# Side-chain substitutions in a nanobody against a CARD domain-containing protein

The target was a CARD domain-containing protein from placental mammals, represented by a sequence that may cover just one domain. The site considered here was largely helical, with a few loop residues, and mixed nonpolar side chains with polar and charged ones.

Target sequence: TDKVLLEKRKLFIQAVNEGTINGLLDELLERKVLSREEMQIIIHQNPTDMKKARALIDSVVPKGHRACQICISYICDADAFLAEKIGLS

Starting nanobody (VHH) sequence: EVQLVESGGGLVQPGRSLTLSCAASGFAVEEPSMGWYRQAPGKQRELVAAIRTRYISSADSVKGRFTISRDNAKNSIYLQMNSLRPEDTALYYCARRVLMYTGYMYPYWGQGTQVTVSS

Predicted structure:
Amino acid sequence: TDKVLLEKRKLFIQAVNEGTINGLLDELLERKVLSREEMQIIIHQNPTDMKKARALIDSVVPKGHRACQICISYICDADAFLAEKIGLS
Amino acid sequence: EVQLVESGGGLVQPGRSLTLSCAASGFAVEEPSMGWYRQAPGKQRELVAAIRTRYISSADSVKGRFTISRDNAKNSIYLQMNSLRPEDTALYYCARRVLMYTGYMYPYWGQGTQVTVSS
Repeated sequence: TDKVLLEKRKLFIQAVNEGTINGLLDELLERKVLSREEMQIIIHQNPTDMKKARALIDSVVPKGHRACQICISYICDADAFLAEKIGLS
Repeated sequence: EVQLVESGGGLVQPGRSLTLSCAASGFAVEEPSMGWYRQAPGKQRELVAAIRTRYISSADSVKGRFTISRDNAKNSIYLQMNSLRPEDTALYYCARRVLMYTGYMYPYWGQGTQVTVSS
């Protein structure tokens, strides 16, 4: 699943909206994929949605298969049209 | 055995309404992501609306006109289609949307119900 998320990186960054970014950050924090510090760095150091999306996905991909599966599951459940648009489904 | 049975399609005039139903068996509809897809002649199948727990998504082309809903007691999902247009003509499919270990989401399809909108 880390390979799938990496494959879709560019399309994700281009297509994701602020609502899905915020929902992902909350989900990844709750599931302990991201620490609170990591989340604050993503939010604080990245002024645009595109930069936040880039930082988010680049933080998740190296964390392995389970982390990437959690990310993909959230996208598919909460933003089904993003999932379709980037070819996850 | 998992089954999805769509009903409620038909021939209607533009501007009218239809309600599509999908009765599920073999699983509880509140657990997976569920969706309505459509396939018009000569076009690819496309997602129209999806529901999982409290998350509801709709295609931009149908926002404000189509509403997905779920009745857990009847183990069914519905698509309320208002203000129908000729471009909504398609075979409509109910789907259980399953996330695979690979990270891809695959729909498991019903047989479909035809909606035809014409004068």

Nothing was measured in the laboratory; all structures and effects on binding were computed. Each candidate was made from the best design so far, called the incumbent, and compared with it. All substitutions were in the binder. Residues are numbered sequentially along each chain, without an antibody numbering scheme.

## 1. R97Q and Y101D

In the R97Q and Y101D variant, the binder's predicted hold on the target was weaker. Both positions lay in CDR3, the third of the nanobody's recognition loops. One substitution removed a positive charge, and the other replaced an aromatic ring with a short acid. Neither the starting design nor this candidate could be placed reliably on the target, so no contact could account for the decline. The starting design remained the incumbent.

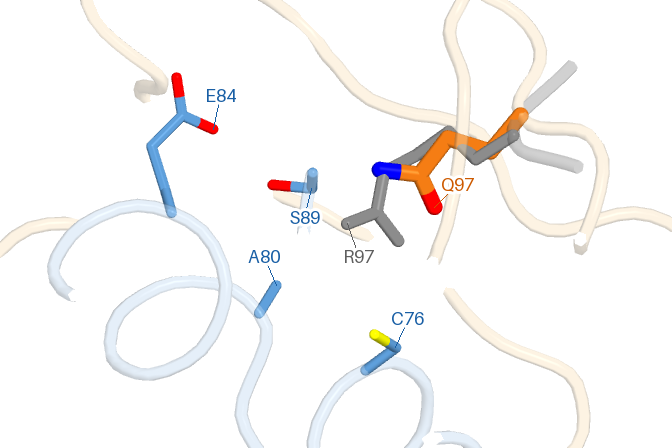
Binder substitution R97Q, with the old side chain in gray, the new one in orange, and target residues C76, A80, E84 and S89 in blue. In every panel, a dashed line is a polar contact in that particular model; some don't hold up in repeat predictions, and the text doesn't count them.

## 2. R97E

Owing to R97E, the modelled complex weakened, and the substitution was discarded. This candidate isolated position 97 of CDR3 and reversed its charge. Its placement was again uncertain, but the site carried several acidic residues, so a reasonable inference was that arginine suited these surroundings better than glutamate.

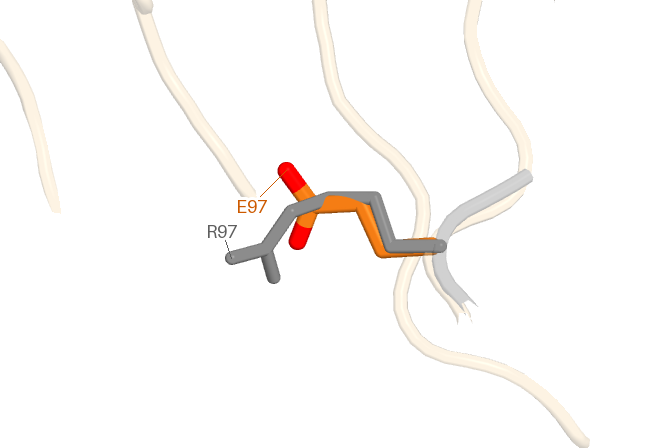
R97E, with the old binder laid onto the new pose and no target residue near enough to be drawn.

## 3. Y101F and Y104T

Evaluating Y101F with Y104T suggested poorer binding to the target. Within CDR3, position 101 lost only a hydroxyl group, whereas position 104 exchanged its whole ring for a small, branched side chain. The second change was chemically greater, but without a dependable structure or separate variants, their effects could not be told apart. Neither was kept.

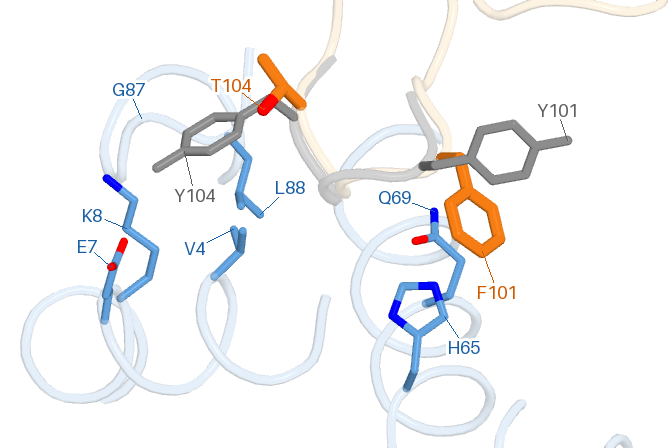
Y104T and Y101F, shown with target residues V4, E7, K8, H65, Q69, G87 and L88.

## 4. L99I and Y104A

As for L99I with Y104A, the nanobody was predicted to end up binding worse. Isoleucine moved the branch of a CDR3 side chain closer to the backbone, and alanine cut a tyrosine down to a methyl group. A second decline on removing binder Y104 hinted that its ring was useful, although the geometry remained unresolved and L99I might have contributed. The incumbent stood.

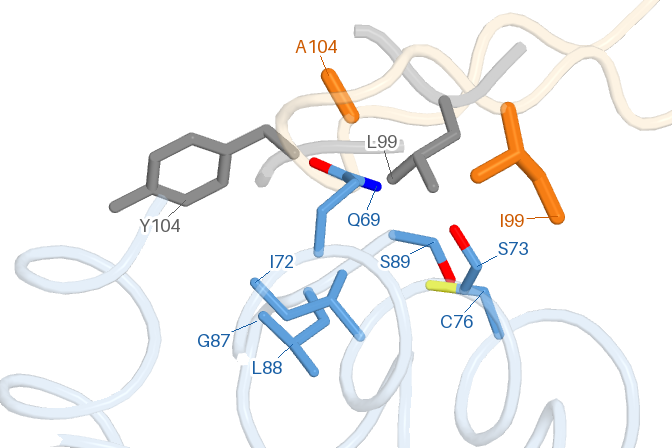
Y104A and L99I, shown with target residues Q69, I72, S73, C76, G87, L88 and S89.

## 5. S57F and Y101K

In the S57F and Y101K variant, the binder's computed grip on the target was weaker. A bulky ring replaced a small polar group in CDR2, while a flexible, positively charged side chain replaced a ring in CDR3. No trustworthy arrangement of the two proteins emerged to explain the result, and both substitutions were dropped.

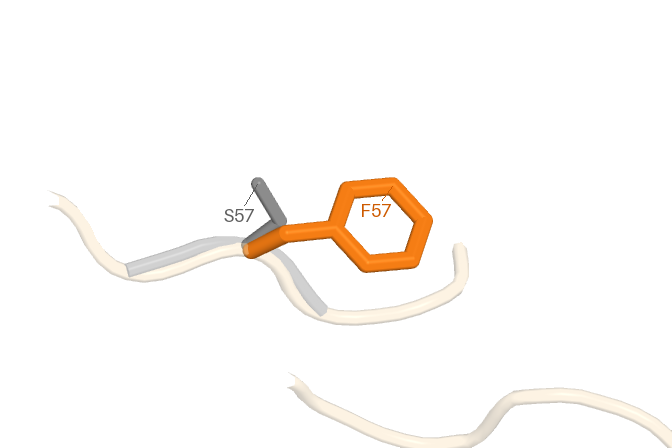
S57F, with the old binder superimposed on the new pose and no target residue within drawing range.

## 6. S57L and L99Q

Owing to S57L and L99Q together, the complex was predicted to weaken. The pair made position 57 in CDR2 hydrophobic and position 99 in CDR3 polar. The binder's position was still too uncertain for contacts to be interpreted, and the starting sequence stayed in place.

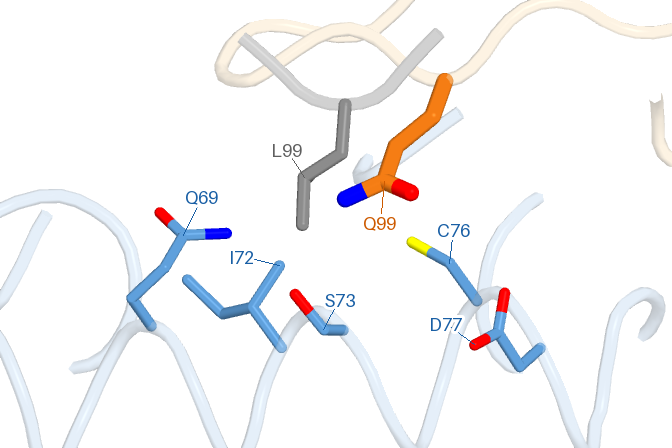
L99Q, shown with target residues Q69, I72, S73, C76 and D77.

## 7. S57N and M105L

Modelling S57N with M105L suggested better binding to the target. Unlike the incumbent, this candidate took up a well-defined position. In CDR2, N57 hydrogen-bonded to the backbone of target A78 and A80 and lay against target D79, A80 and F81. In CDR3, L105 rested against target C76 and S89, and its main chain formed a hydrogen bond with that of target L88.

The short amide of asparagine is well suited to pairing with exposed backbone, which the phenylalanine and leucine side chains tried at position 57 could not have done. At position 105, leucine offered a less flexible nonpolar shape than methionine. Either feature might have helped, and both were carried forward in the new incumbent.

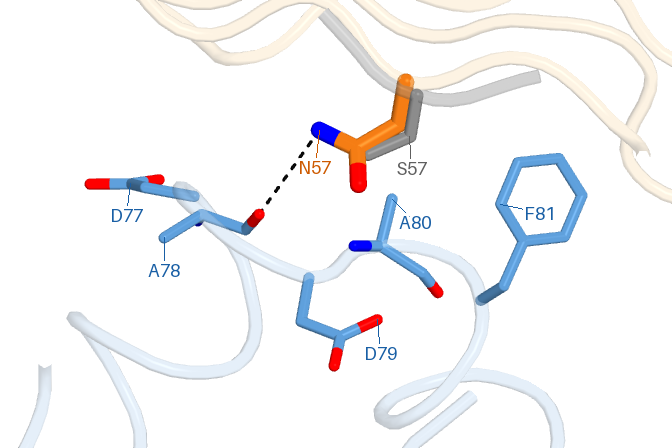
S57N, shown with target residues D77, A78, D79, A80 and F81.

## 8. G103H and Y104R

As for G103H with Y104R, predicted binding ended up far worse. In the incumbent's CDR3, G103 had grazed target V4, Q69, I72 and L88, while Y104 had leaned on target V4 and L88 and hydrogen-bonded to target E7. After the substitutions, the binder could no longer be placed with confidence. Histidine may have crowded a space that suited glycine, and arginine, though opposite in charge to target E7, lacked the tyrosine ring. The pair was rejected.

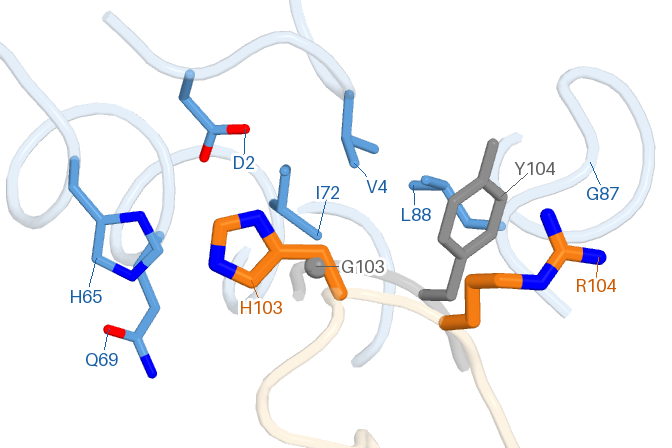
G103H and Y104R, shown with target residues D2, V4, H65, Q69, I72, G87 and L88.

## 9. T53G and Y55I

In the T53G and Y55I variant, the binder's predicted hold on the target was stronger. Position 53 in CDR2 made no lasting contact with the target as either threonine or glycine. Nearby, Y55 had covered target D77 and A78, whereas I55 reached only A78, and binder N57 lost its packing against target D79. The contacts therefore did not explain the gain. Glycine may have let the loop adopt a more comfortable conformation. Both substitutions passed into the incumbent.

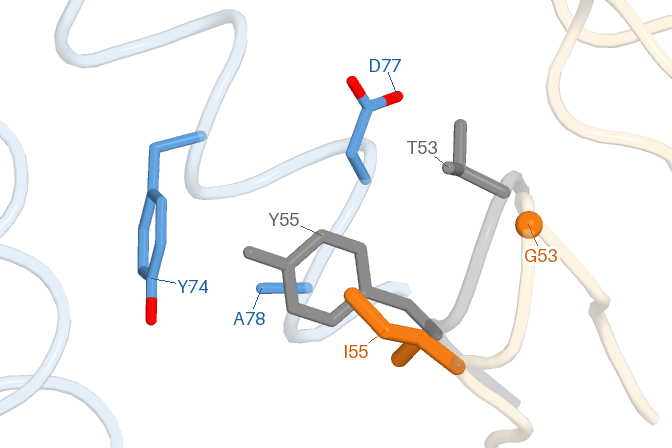
Y55I and T53G, shown with target residues Y74, D77 and A78.

## 10. T102L and Y104M

Owing to T102L and Y104M, the modelled complex weakened greatly. In CDR3, T102 had only brushed target T1 and V4, while Y104 had engaged target V4, E7 and L88. Neither replacement kept a stable contact, and the binder shifted. Binder L99 left target I72, and the backbone of binder M100 lost its hydrogen bond to target Q69.

Binder R97 traded its bond to the backbone of target C76 for bonds to target S89 and the A80 backbone, and binder N57 regained target D79, evidently without making up the loss. Methionine could not reproduce tyrosine's combination of ring and hydroxyl, a plausible cause, though T102L could not be excluded. Neither was retained.

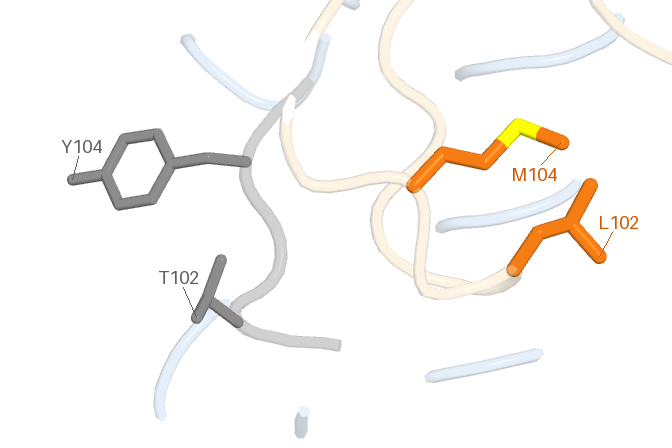
Y104M and T102L, with the old binder overlaid on the new pose and no target residue close enough to appear.

## 11. S58E and Y104W

Evaluating S58E with Y104W gave a prediction of far poorer binding. S58 in CDR2 had made only glancing contact with target F81, and Y104 in CDR3 had bridged target V4, E7 and L88. The candidate had no reliable placement. Tryptophan preserved aromatic character but was larger and lacked the hydroxyl, while glutamate added negative charge near an acidic stretch of the target. Either could have been responsible, and the incumbent was unchanged.

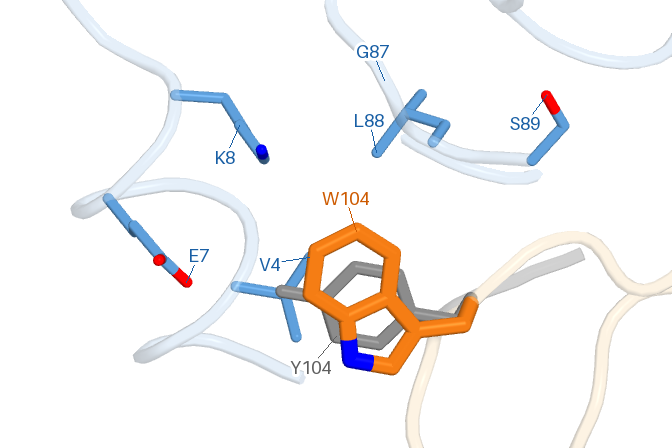
Y104W, shown with target residues V4, E7, K8, G87, L88 and S89.

## 12. I55Y

As for I55Y, the nanobody ended up with better predicted binding. The restored CDR2 tyrosine lay across target D77 as well as A78, and binder N57 again met target D79, although binder Y37 lost contact with target E84. The broad ring probably covered this helix end more fully than isoleucine did.

This candidate became the incumbent. It differed from candidate 7 only by T53G, which implied that glycine had supplied the gain in candidate 9 despite an unfavorable partner.

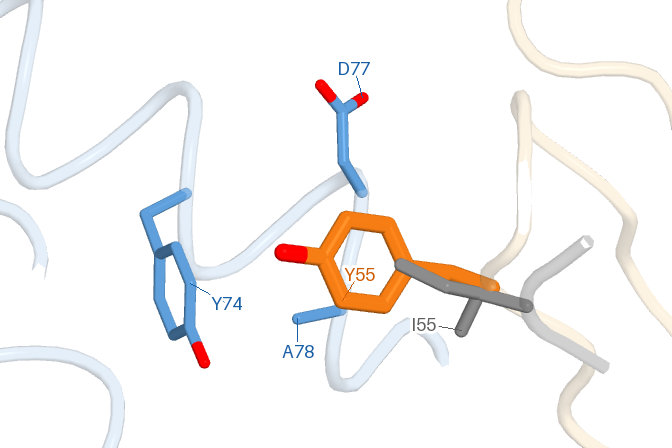
I55Y, shown with target residues Y74, D77 and A78.

## 13. G103D and L105M

In the G103D and L105M variant, the binder's computed hold was far weaker. G103 had skimmed target T1, V4, Q69, I72 and L88, and L105 had tied CDR3 to target C76, L88 and S89. Neither new residue stayed in contact as the binder moved. Binder M100 lost its backbone bond to target Q69, and binder Y101 and Y104 parted from target H65 and V4, respectively.

New contacts from binder Y37, R97 and L99 to target E84, S89 and C76, respectively, did not compensate. As in candidate 8, a side chain at position 103 may have lacked room, but the return of methionine confounded that reading. Both substitutions were set aside.

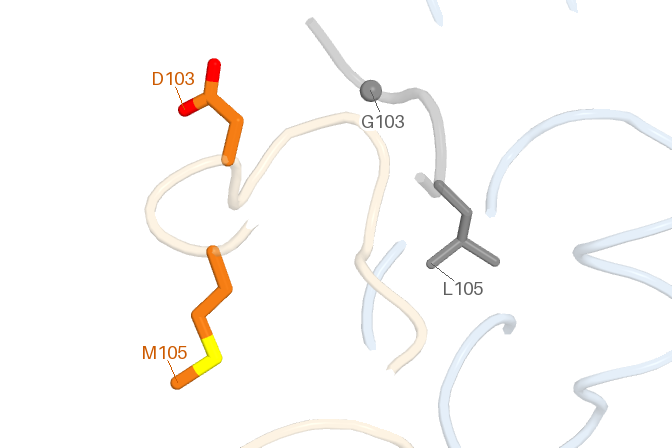
L105M and G103D, with the old binder laid onto the new pose and no target residue near enough to be shown.

## 14. Y106K and P107L

Owing to Y106K and P107L, the predicted complex strengthened. Position 106 in CDR3 had no persistent contact with the target before or after. P107 had also lacked one, but L107 settled against target S89. The added packing offered a simple explanation, although release of proline's backbone constraint or the charge of lysine might also have mattered. Both substitutions joined the incumbent.

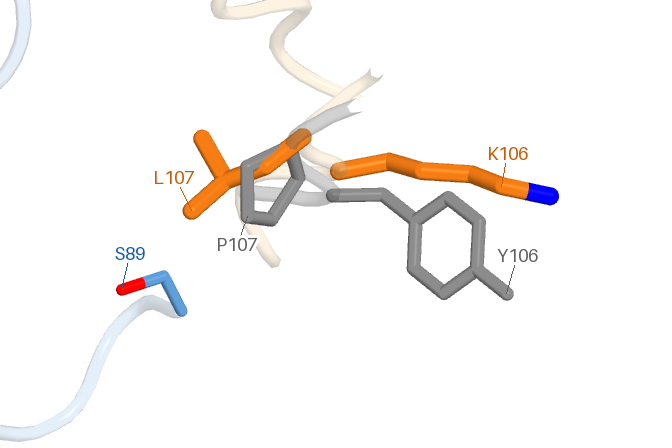
P107L and Y106K, shown with target residue S89.

## 15. S58L and L99Y

Modelling S58L with L99Y suggested far poorer binding to the target. Position 58 in CDR2 touched target F81 only lightly with either side chain. In CDR3, L99 had nestled among target Q69, I72 and S73, whereas Y99 lay against target C76 and A83 and hydrogen-bonded to the C76 backbone.

Binder R97 switched its hydrogen bond from the backbone of target C76 to that of A80. Binder M100 lost its bond to target Q69 and binder Y104 left target V4, although binder Y37 gained packing and a hydrogen bond with target E84. The ring seemed to fit poorly where leucine had sat, disturbing the rest of the loop. The pair was not kept.

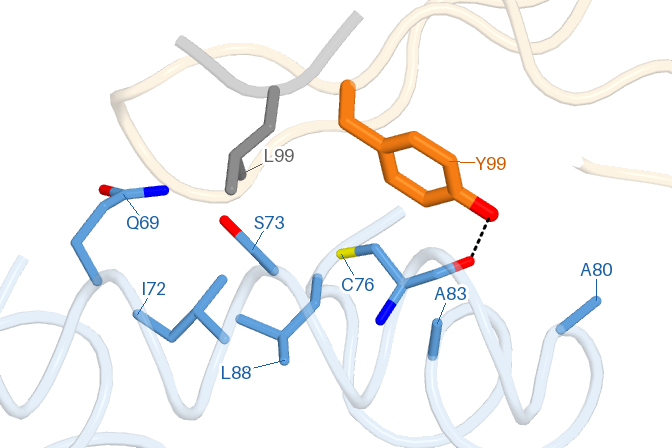
L99Y, shown with target residues Q69, I72, S73, C76, A80, A83 and L88.

## 16. Y55N and L99F

As for Y55N with L99F, the nanobody was expected to bind far worse, and the incumbent stood. In CDR2, N55 still touched target D77 and bonded to its backbone, but gave up target A78. In CDR3, F99 abandoned target Q69, I72 and S73 for C76 and A83, and binder Y37, R97, M100 and Y104 changed contacts just as in candidate 15. The same rearrangement with a different partner substitution pointed to the ring at position 99 as the likely cause.

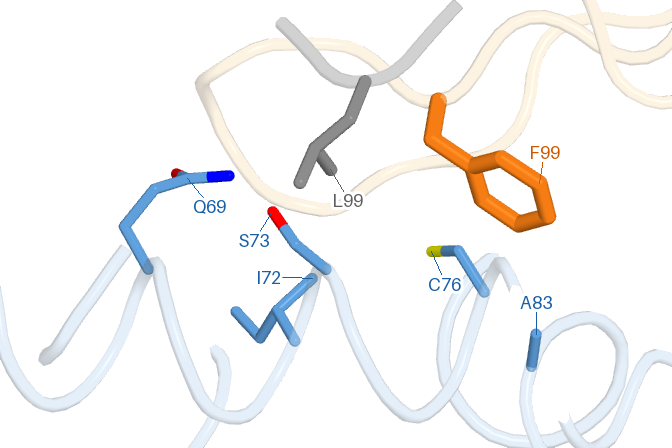
L99F, shown with target residues Q69, I72, S73, C76 and A83.

## The highest-ranked design

Candidate 14 ranked best overall, carrying T53G, S57N, M105L, Y106K and P107L. Its predicted binding was far better than that of the starting design, and its interface was modelled with confidence.

Final sequence: EVQLVESGGGLVQPGRSLTLSCAASGFAVEEPSMGWYRQAPGKQRELVAAIRGRYINSADSVKGRFTISRDNAKNSIYLQMNSLRPEDTALYYCARRVLMYTGYLKLYWGQGTQVTVSS

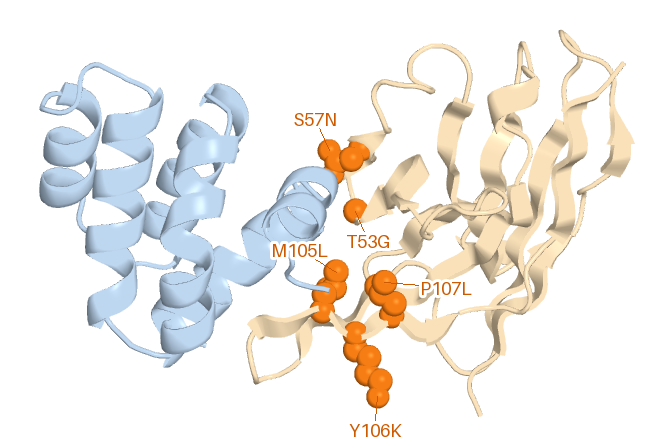
The whole final complex, with the target in pale blue, the binder in pale orange, and side chains that differ from the start as orange spheres.

## What the target wanted from a binder

Around target residues 77 to 81, the predictions favored a CDR2 with tyrosine at 55 for broad packing, asparagine at 57 for hydrogen bonds to backbone, and glycine at 53, which apparently acted indirectly. Binder R52 added a salt bridge to target D77, binder A59 met target F81, and framework L47 covered target A80, F81 and E84, although these positions were never varied.

In CDR3, the predictions favored arginine at 97 to reach the backbone of target C76, and leucine at 99 against target Q69, I72 and S73, beside the backbone bond from binder M100 to target Q69. Glycine at 103 and tyrosine at 104 suited the surface around target V4, E7 and L88, while leucines at 105 and 107 engaged the end of the target chain.

The predictions disfavored an acid at binder position 97 and isoleucine at 55, each tested alone. Paired substitutions also argued, less directly, against an aromatic ring at 99, added bulk at 103, and replacement of the tyrosines at 101 and 104. Wherever CDR3 lost its backbone bond to target Q69, new contacts elsewhere failed to rescue predicted binding.